The target is a bacteriophage CI repressor protein from Bacteroidales, possibly a single domain of it: MEKKDILESLVNYYTNGNKAKFAAKLGIKPQTINTWLGRNSFDIELIYSKCEYLSGDWLLSGGEGEMLRATKIIKADNGSIVTGDNSSVHGNATNVTLADVAVMQERIKSLEALLEEKERLIRVYEKMNK

The starting design is a 66-residue minibinder: MSKEKIKEARRMLNEAKRLYEEAKRNPDRLDEYEREINMLIYRALRTLGYSKDEIFEFFREFRRSQ

In silico complex, binder last:
């Protein structure tokens, strides 16, 4: 997805397509949203800080995976889980499936690979400026 | 590129690595650590002079290679 498509998805999810309300949520002027849409850009740190439960992987990868990252495991014994809508998510992470563990392990391994890649990058800069 | 900016980016990466080690010990808080690590990496790349667009593409390409 392009950044403008990501931004429209956020506006649609968090404020039901209302750009002015989304701008107010971020603490910016509505014209800034229109400018971002026109320039295919956005302030990633601001959005990430103001948009609760937003997946950083989804945001930074161009929309891969789930848009929302649950702060809790959403599969409970009694079936009281709200699917896809983080505004009513509640409860504790008390029931972890084998699939959930595998996903967590993959996320941890992905973080390691990311850090290793950036370690190699910064070493290039350090070598150039010795 | 200034030596100061490279050192600042190194500090941010080192902090992200420390958070990664904590995340391995505290997987029930993985979402919190992952957010902080990703933001630290983003800031480190900005400090090194990468544009927002370039960093976005780096993360996109990284995720597609996983």
């Amino acid at each position: 997805m392009e950044k403008k498509d990501i931004l429209e998805s956020l506006v649609n999810y968090y404020t039901n397509g209302n750009k002015a309300k989304f701008a107010a949520k971020l603490g910016i002027k509505p014209q800034t949203i229109n400018t971002w849409l026109g320039r295919n850009s956005f302030d990633i740190e601001l959005i990430y800080s103001k948009c609760e439960y937003l997946s950083g992987d989804w945001l930074l990868s161009g929309g891969e995976g789930e848009m929302l990252r649950a702060t809790k495991i959403i599969k409970a014994d009694n079936g009281s889980i709200v699917t896809g809508d983080n505004s009513s998510v509640h409860g504790n992470a008390t029931n972890v499936t084998l699939a959930d563990v595998a996903v967590m392990q993959e996320r941890i391994k992905s973080l390691e690979a990311l850090l290793e890649e950036k370690e190699r990058l910064i070493r290039v800069y350090e070598k150039m400026n010795k | 590129m200034s030596k100061e900016k490279i050192k600042e980016a190194r500090r941010m990466l080192n902090e992200a690595k420390r958070l990664y080690e904590e995340a391995k010990r505290n997987p029930d808080r993985l979402d919190e650590y992952e957010r902080e690590i990703n933001m630290l990496i983003y800031r480190a790349l900005r400090t090194l002079g990468y544009s927002k667009d370039e960093i976005f593409e780096f993360f996109r390409e990284f995720r597609r290679s996983q």

The site has two main parts. A long target helix, running from about Met104 to Asn129, offers leucines and isoleucines flanked by charged side chains, and all three binder helices touch it. The binder's second and third helices also meet a patch around the target's Glu45, Tyr48, Asp57 and Leu60. Every structure here, and every gain, loss or lack of effect, is a computational estimate rather than a measurement.

The first variant is R10Y/Y42D. Binder Arg10 forms salt bridges with the target's Glu119 and Glu126, while binder Tyr42 rests on Ile44 and Glu45. Predicted affinity falls sharply, and the starting design remains the running best. The complex cannot be modelled with confidence, so there are no new contacts to read. Losing the salt bridges could be responsible, as could placing an acid near Glu45.

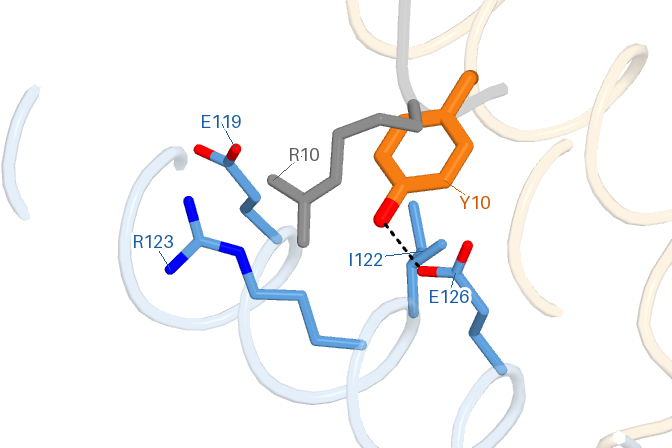
R10Y beside target Glu119, Ile122, Arg123 and Glu126, with the old side chain gray, the new one orange and target residues blue. Each close-up shows one of several predicted models, with close polar atoms joined by dashes; a bond that most other predictions lack is treated as absent in the text.

In L45Y/K52E, binder Leu45 starts against the target's Lys118, and binder Lys52 only grazes the target's Lys3, Phe42 and Asp43. The pair is predicted to improve binding and becomes the running best. Tyr45 hydrogen-bonds to Lys118 and reaches Leu121, while Glu52 forms a salt bridge with target Lys3. Both the longer reach and the complementary charge plausibly help, though their shares cannot be separated.

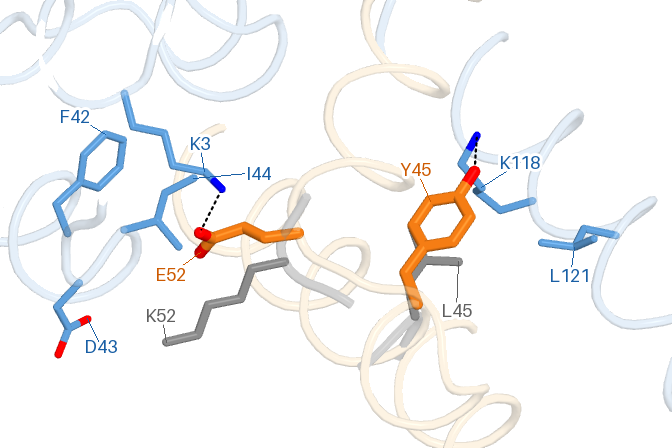
L45Y/K52E with target Lys3, Phe42, Asp43, Ile44, Lys118 and Leu121.

F62H alters a binder ring that lies on the target's Ala113 and Leu114. Predicted affinity rises, and the change is carried forward. His62 keeps both contacts and adds hydrogen bonds to Glu117 and to the side chain and backbone of Ser110. A polar ring probably suits this spot because it can cover the hydrophobic center while bonding to the rim.

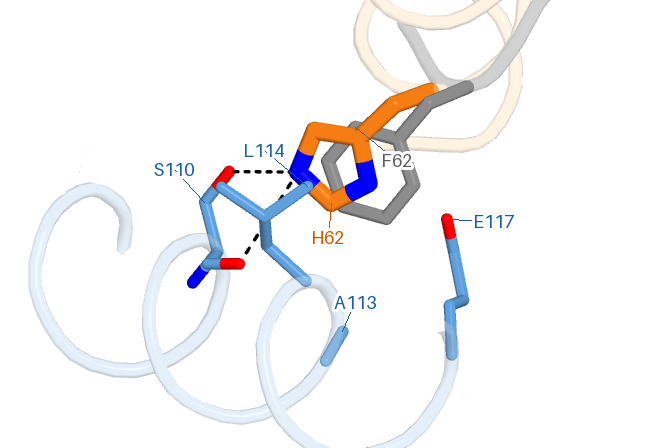
F62H with target Ser110, Ala113, Leu114 and Glu117.

M39H/F59Y changes two binder residues that touch the target's Leu60; Met39 also meets Glu45 and Tyr48, and Phe59 meets Leu114. This variant is expected to be a much weaker binder and is set aside. His39 gains a hydrogen bond to Glu45 but leaves Leu60, while Tyr59 keeps the same neighbors. Extra polarity around these leucines may be costly, whichever change is to blame.

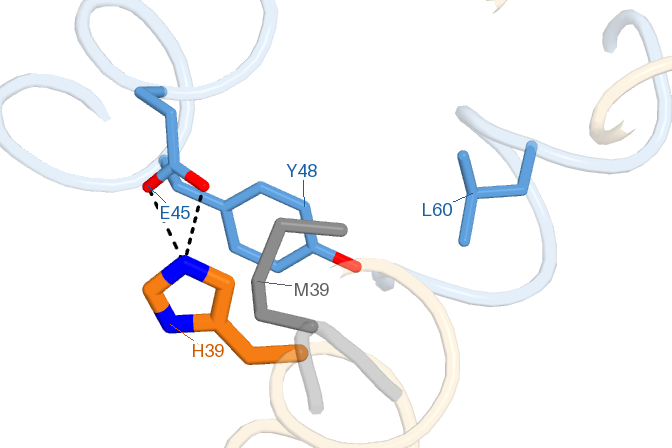
M39H with target Glu45, Tyr48 and Leu60.

Binder Asp31, replaced in D31L, forms salt bridges with the target's Arg69 and Arg107. Predicted affinity falls steeply, so the aspartate stays. Leu31 still lies against Arg69 but makes neither bridge, which suggests that these arginines need a countercharge more than a surface to lean on.

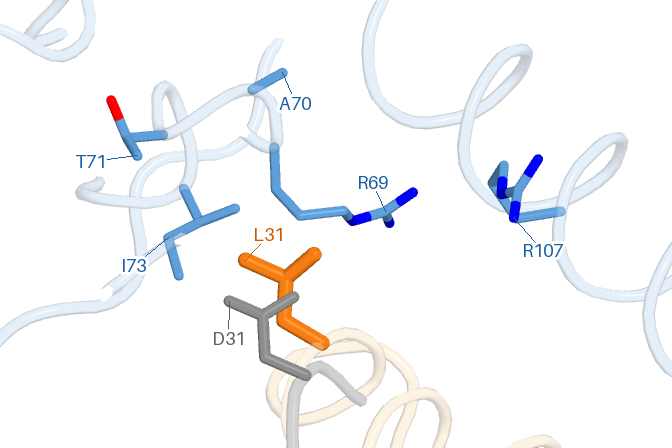
D31L with target Arg69, Ala70, Thr71, Ile73 and Arg107.

R63N shortens a binder side chain that rests on the target's Glu64. It is predicted to improve binding and joins the running best. Asn63 sits against Asp57 and hydrogen-bonds to its backbone. The arginine had no salt bridge at this stage, so a compact amide with a backbone partner may make better use of the position.

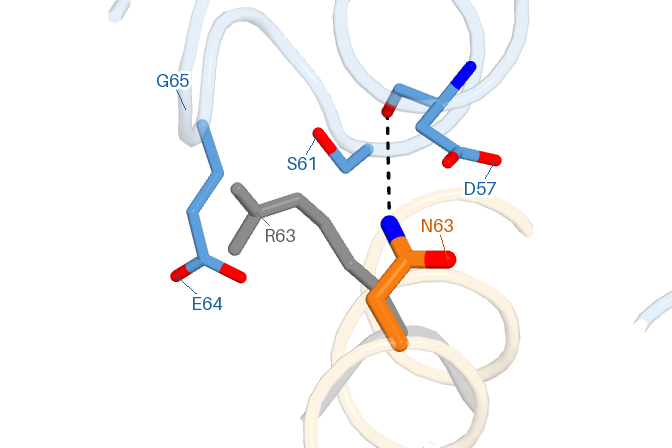
R63N with target Asp57, Ser61, Glu64 and Gly65.

In K24D/I37M, the outgoing binder residues are Lys24, on the target's Ile108, and Ile37, on Leu111. The result is a large fall in predicted affinity, and neither change is kept. Asp24 scarcely reaches Ile108, while Met37 touches both Leu111 and Leu115. Elsewhere, binder Asp31 loses its bridge to Arg69. Poorer cover of Ile108 or a disturbed fit along the second helix could explain the loss.

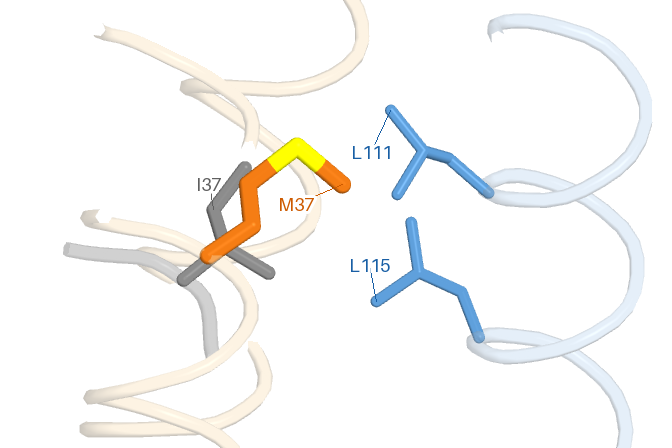
I37M with target Leu111 and Leu115.

E34H replaces a binder glutamate that pairs with the target's Arg107 and lies against Leu111. The change is predicted to impair binding severely and is dropped. His34 holds on to Leu111, but the salt bridge disappears, as does binder Asn38's hydrogen bond to Tyr48. As with Asp31, the likely lesson is that Arg107 needs negative charge nearby.

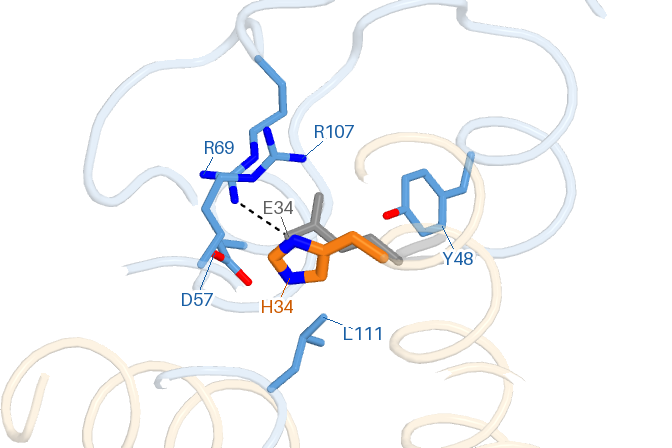
E34H with target Tyr48, Asp57, Arg69, Arg107 and Leu111.

Y20F removes the hydroxyl from a binder ring spanning the target's Ile108, Leu111, Glu112 and Leu115. Predicted affinity is essentially unchanged, and the running best stands. Phe20 touches the same residues, so the hydroxyl appears to add little.

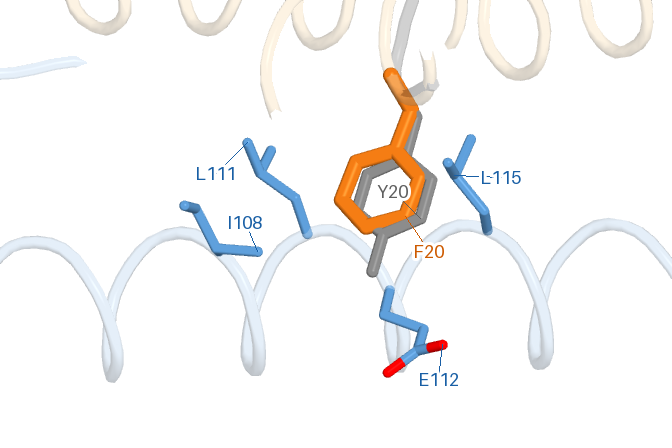
Y20F with target Ile108, Leu111, Glu112 and Leu115.

A44S/L48W involves binder Ala44, which has no lasting target contact, and Leu48, which touches the target's Tyr125. The variant is expected to be a stronger binder and becomes the running best. Ser44 hydrogen-bonds to Lys118, and Trp48 spreads across Lys118, Leu121, Ile122 and Tyr125. The broad indole seems well matched to this largely hydrophobic stretch, although the serine may contribute too.

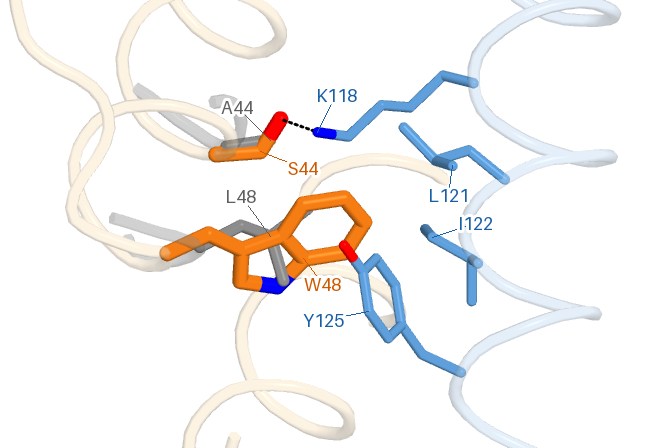
A44S/L48W with target Lys118, Leu121, Ile122 and Tyr125.

K3R concerns the binder's own Lys3, which lies against the target's Asn129. Predicted affinity holds steady, and the change is not adopted. Arg3 only brushes Asn129 and Lys130, suggesting that this contact at the end of the target helix matters little.

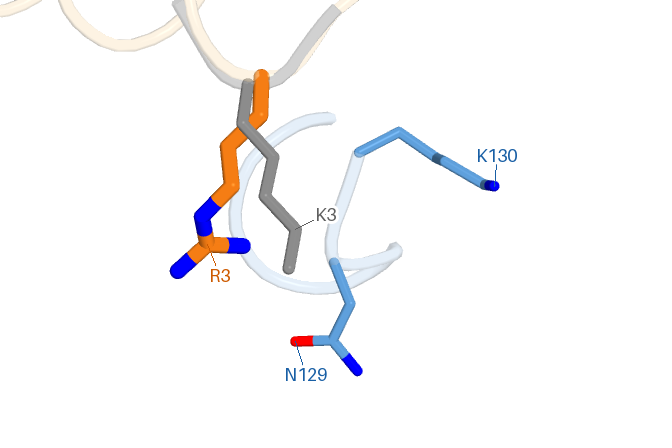
K3R with target Asn129 and Lys130.

In Y42N/D53F, binder Tyr42 starts on the target's Ile44 and Leu60, and binder Asp53 in a salt bridge with target Lys3. Together the changes are predicted to impair binding greatly, and both are discarded. Neither new residue keeps a stable target contact, and the binder shifts position. Giving up both hydrophobic packing and a charge pair probably loosens its hold on this patch.

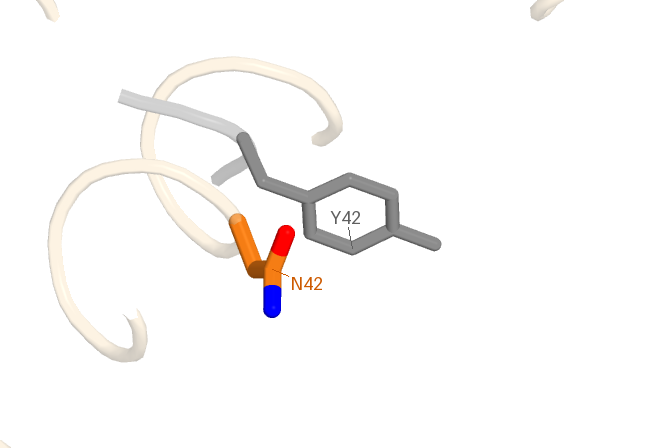
Y42N, with the old binder laid onto the new pose and no target residue close enough to draw.

Q66M changes the binder's C-terminal residue, which touches the target's Ser110. There is no appreciable effect on predicted affinity, so Gln66 remains. Met66 extends the contact to Lys109 and Ala113, but packing by a potentially mobile chain end may be worth little.

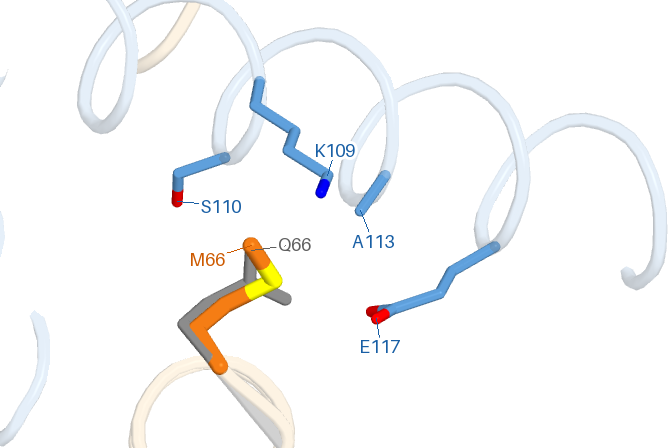
Q66M with target Lys109, Ser110, Ala113 and Glu117.

L13K puts a charge where binder Leu13 meets the target's Leu115, Lys118, Glu119 and Ile122. The variant is expected to bind about as well as the running best, which is retained. Lys13 leaves Leu115 and forms a salt bridge with Glu119, while binder Lys17 loses its own bridge to that glutamate. One charge pair seems simply to replace another.

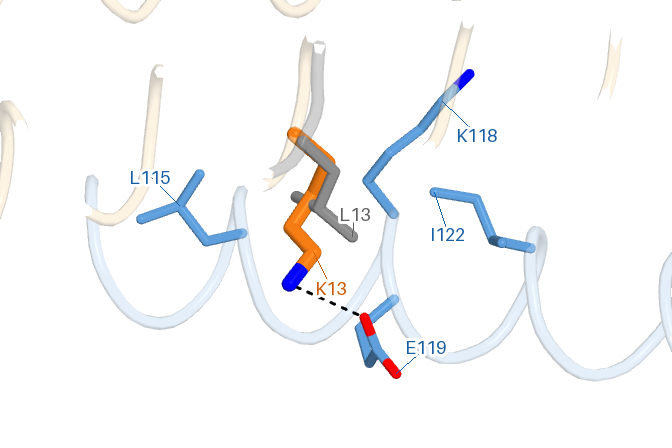
L13K with target Leu115, Lys118, Glu119 and Ile122.

Y20G strips away the whole binder side chain lying over the target's Ile108, Leu111, Glu112 and Leu115. Predicted affinity hardly moves, and Tyr20 stays. Gly20 makes no persistent contact, though binder Lys24 gains a salt bridge with Glu112. That may compensate in part, but the contacts do not fully explain why so large a ring is dispensable.

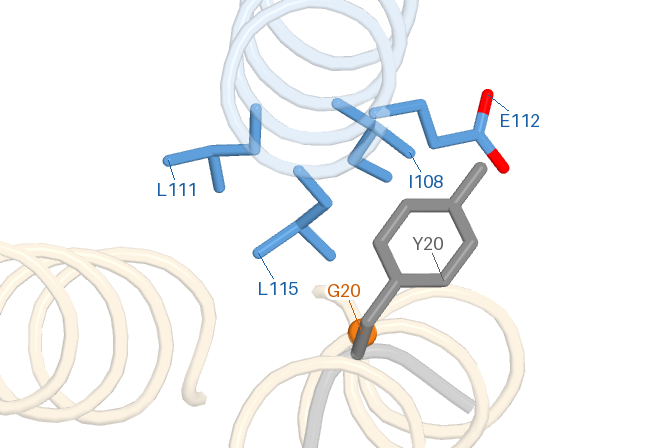
Y20G with target Ile108, Leu111, Glu112 and Leu115.

R10K swaps the base at a binder position that bridges the target's Glu119 and Glu126 and sits near the like-charged Arg123. The change is predicted to leave binding about the same and is not carried forward. Lys10 keeps the Glu126 bridge, rests on Ile122 and is no longer close to Arg123. These gains may offset the lost Glu119 bridge.

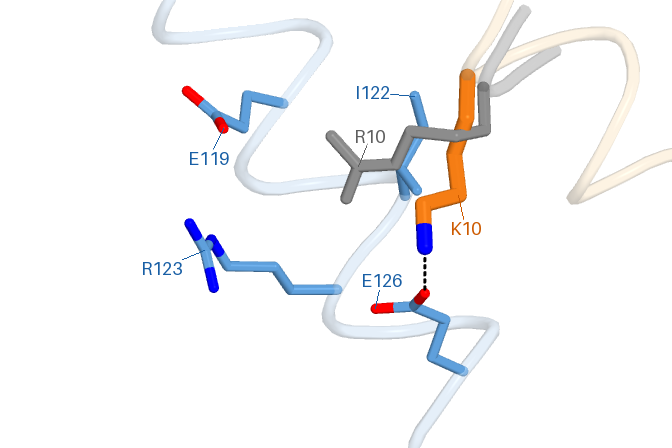
R10K with target Glu119, Ile122, Arg123 and Glu126.

K3H/S44D alters binder Lys3, against the target's Asn129, and binder Ser44, hydrogen-bonded to Lys118. Predicted affinity falls, leaving the running best in place. His3 loses touch with the target. Asp44 forms a salt bridge with Lys118, but binder Trp48 no longer packs against that lysine. The new bridge may come at the expense of nearby packing, though neither change is tested alone.

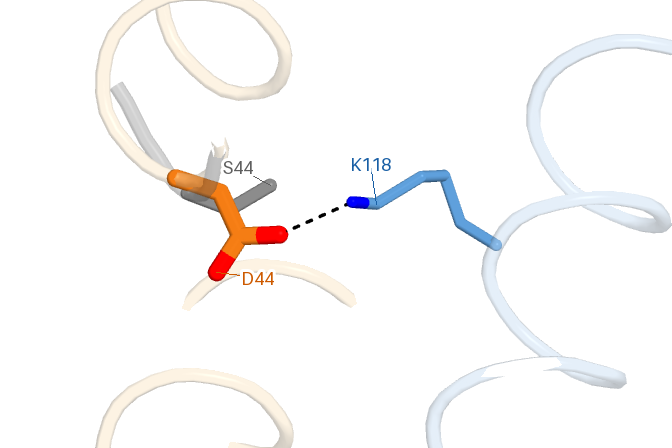
S44D with target Lys118.

In L30T/R64K, binder Leu30 begins among the target's Met104, Arg107 and Ile108, and binder Arg64 in a salt bridge with target Glu64. This variant is expected to be a weaker binder and is not kept. Thr30 reaches only Arg107, and Lys64 finds no regular partner. Reduced hydrophobic cover, the missing bridge or both could account for it.

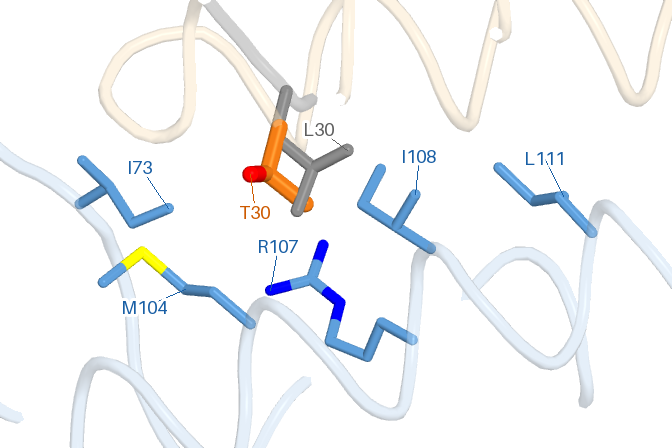
L30T with target Ile73, Met104, Arg107, Ile108 and Leu111.

D28Y replaces a binder loop residue that forms a salt bridge with the target's Lys75. Predicted affinity stays level, and the running best is unchanged. Tyr28 lies against Lys75 and Ile81, apparently trading the charge pair for packing of similar value.

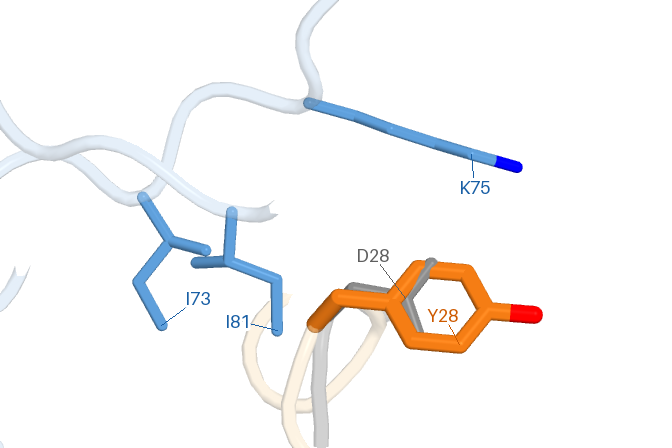
D28Y with target Ile73, Lys75 and Ile81.

The best design overall carries A44S/L45Y/L48W/K52E/F62H/R63N. It is expected to be a much stronger binder than the start, and its interface is modelled with confidence.

Its sequence is: MSKEKIKEARRMLNEAKRLYEEAKRNPDRLDEYEREINMLIYRSYRTWGYSEDEIFEFFREHNRSQ

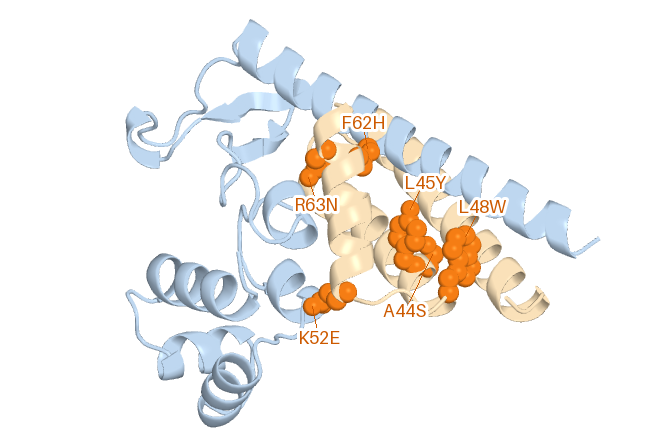
The final complex, with the target pale blue, the binder pale orange and side chains that differ from the start as orange spheres.

The predictions favor a binder that answers the target's Arg107 and Arg69 with acids at positions 31 and 34; replacing either alone carries a heavy predicted cost. They also favor a polar ring at binder position 62, covering Leu114 while bonding to Ser110 and Glu117, and a short amide at 63 that reaches the backbone of Asp57.

Paired changes give less certain guidance. On the binder, they support aromatics at 45 and 48 with serine at 44 along the target's Lys118 to Tyr125 stretch, acids at 52 and 53 facing target Lys3, and hydrophobic side chains at 30, 39, 42 and 59 over the target's Met104, Ile108 and Leu60. Binder positions 3, 13, 20, 28 and 66 tolerate the single substitutions tried, and position 10 accepts either arginine or lysine. What the predictions argue against is removing the acids near Arg107, making the contacts around Leu60 more polar, or assuming that an added salt bridge or a wider contact must help.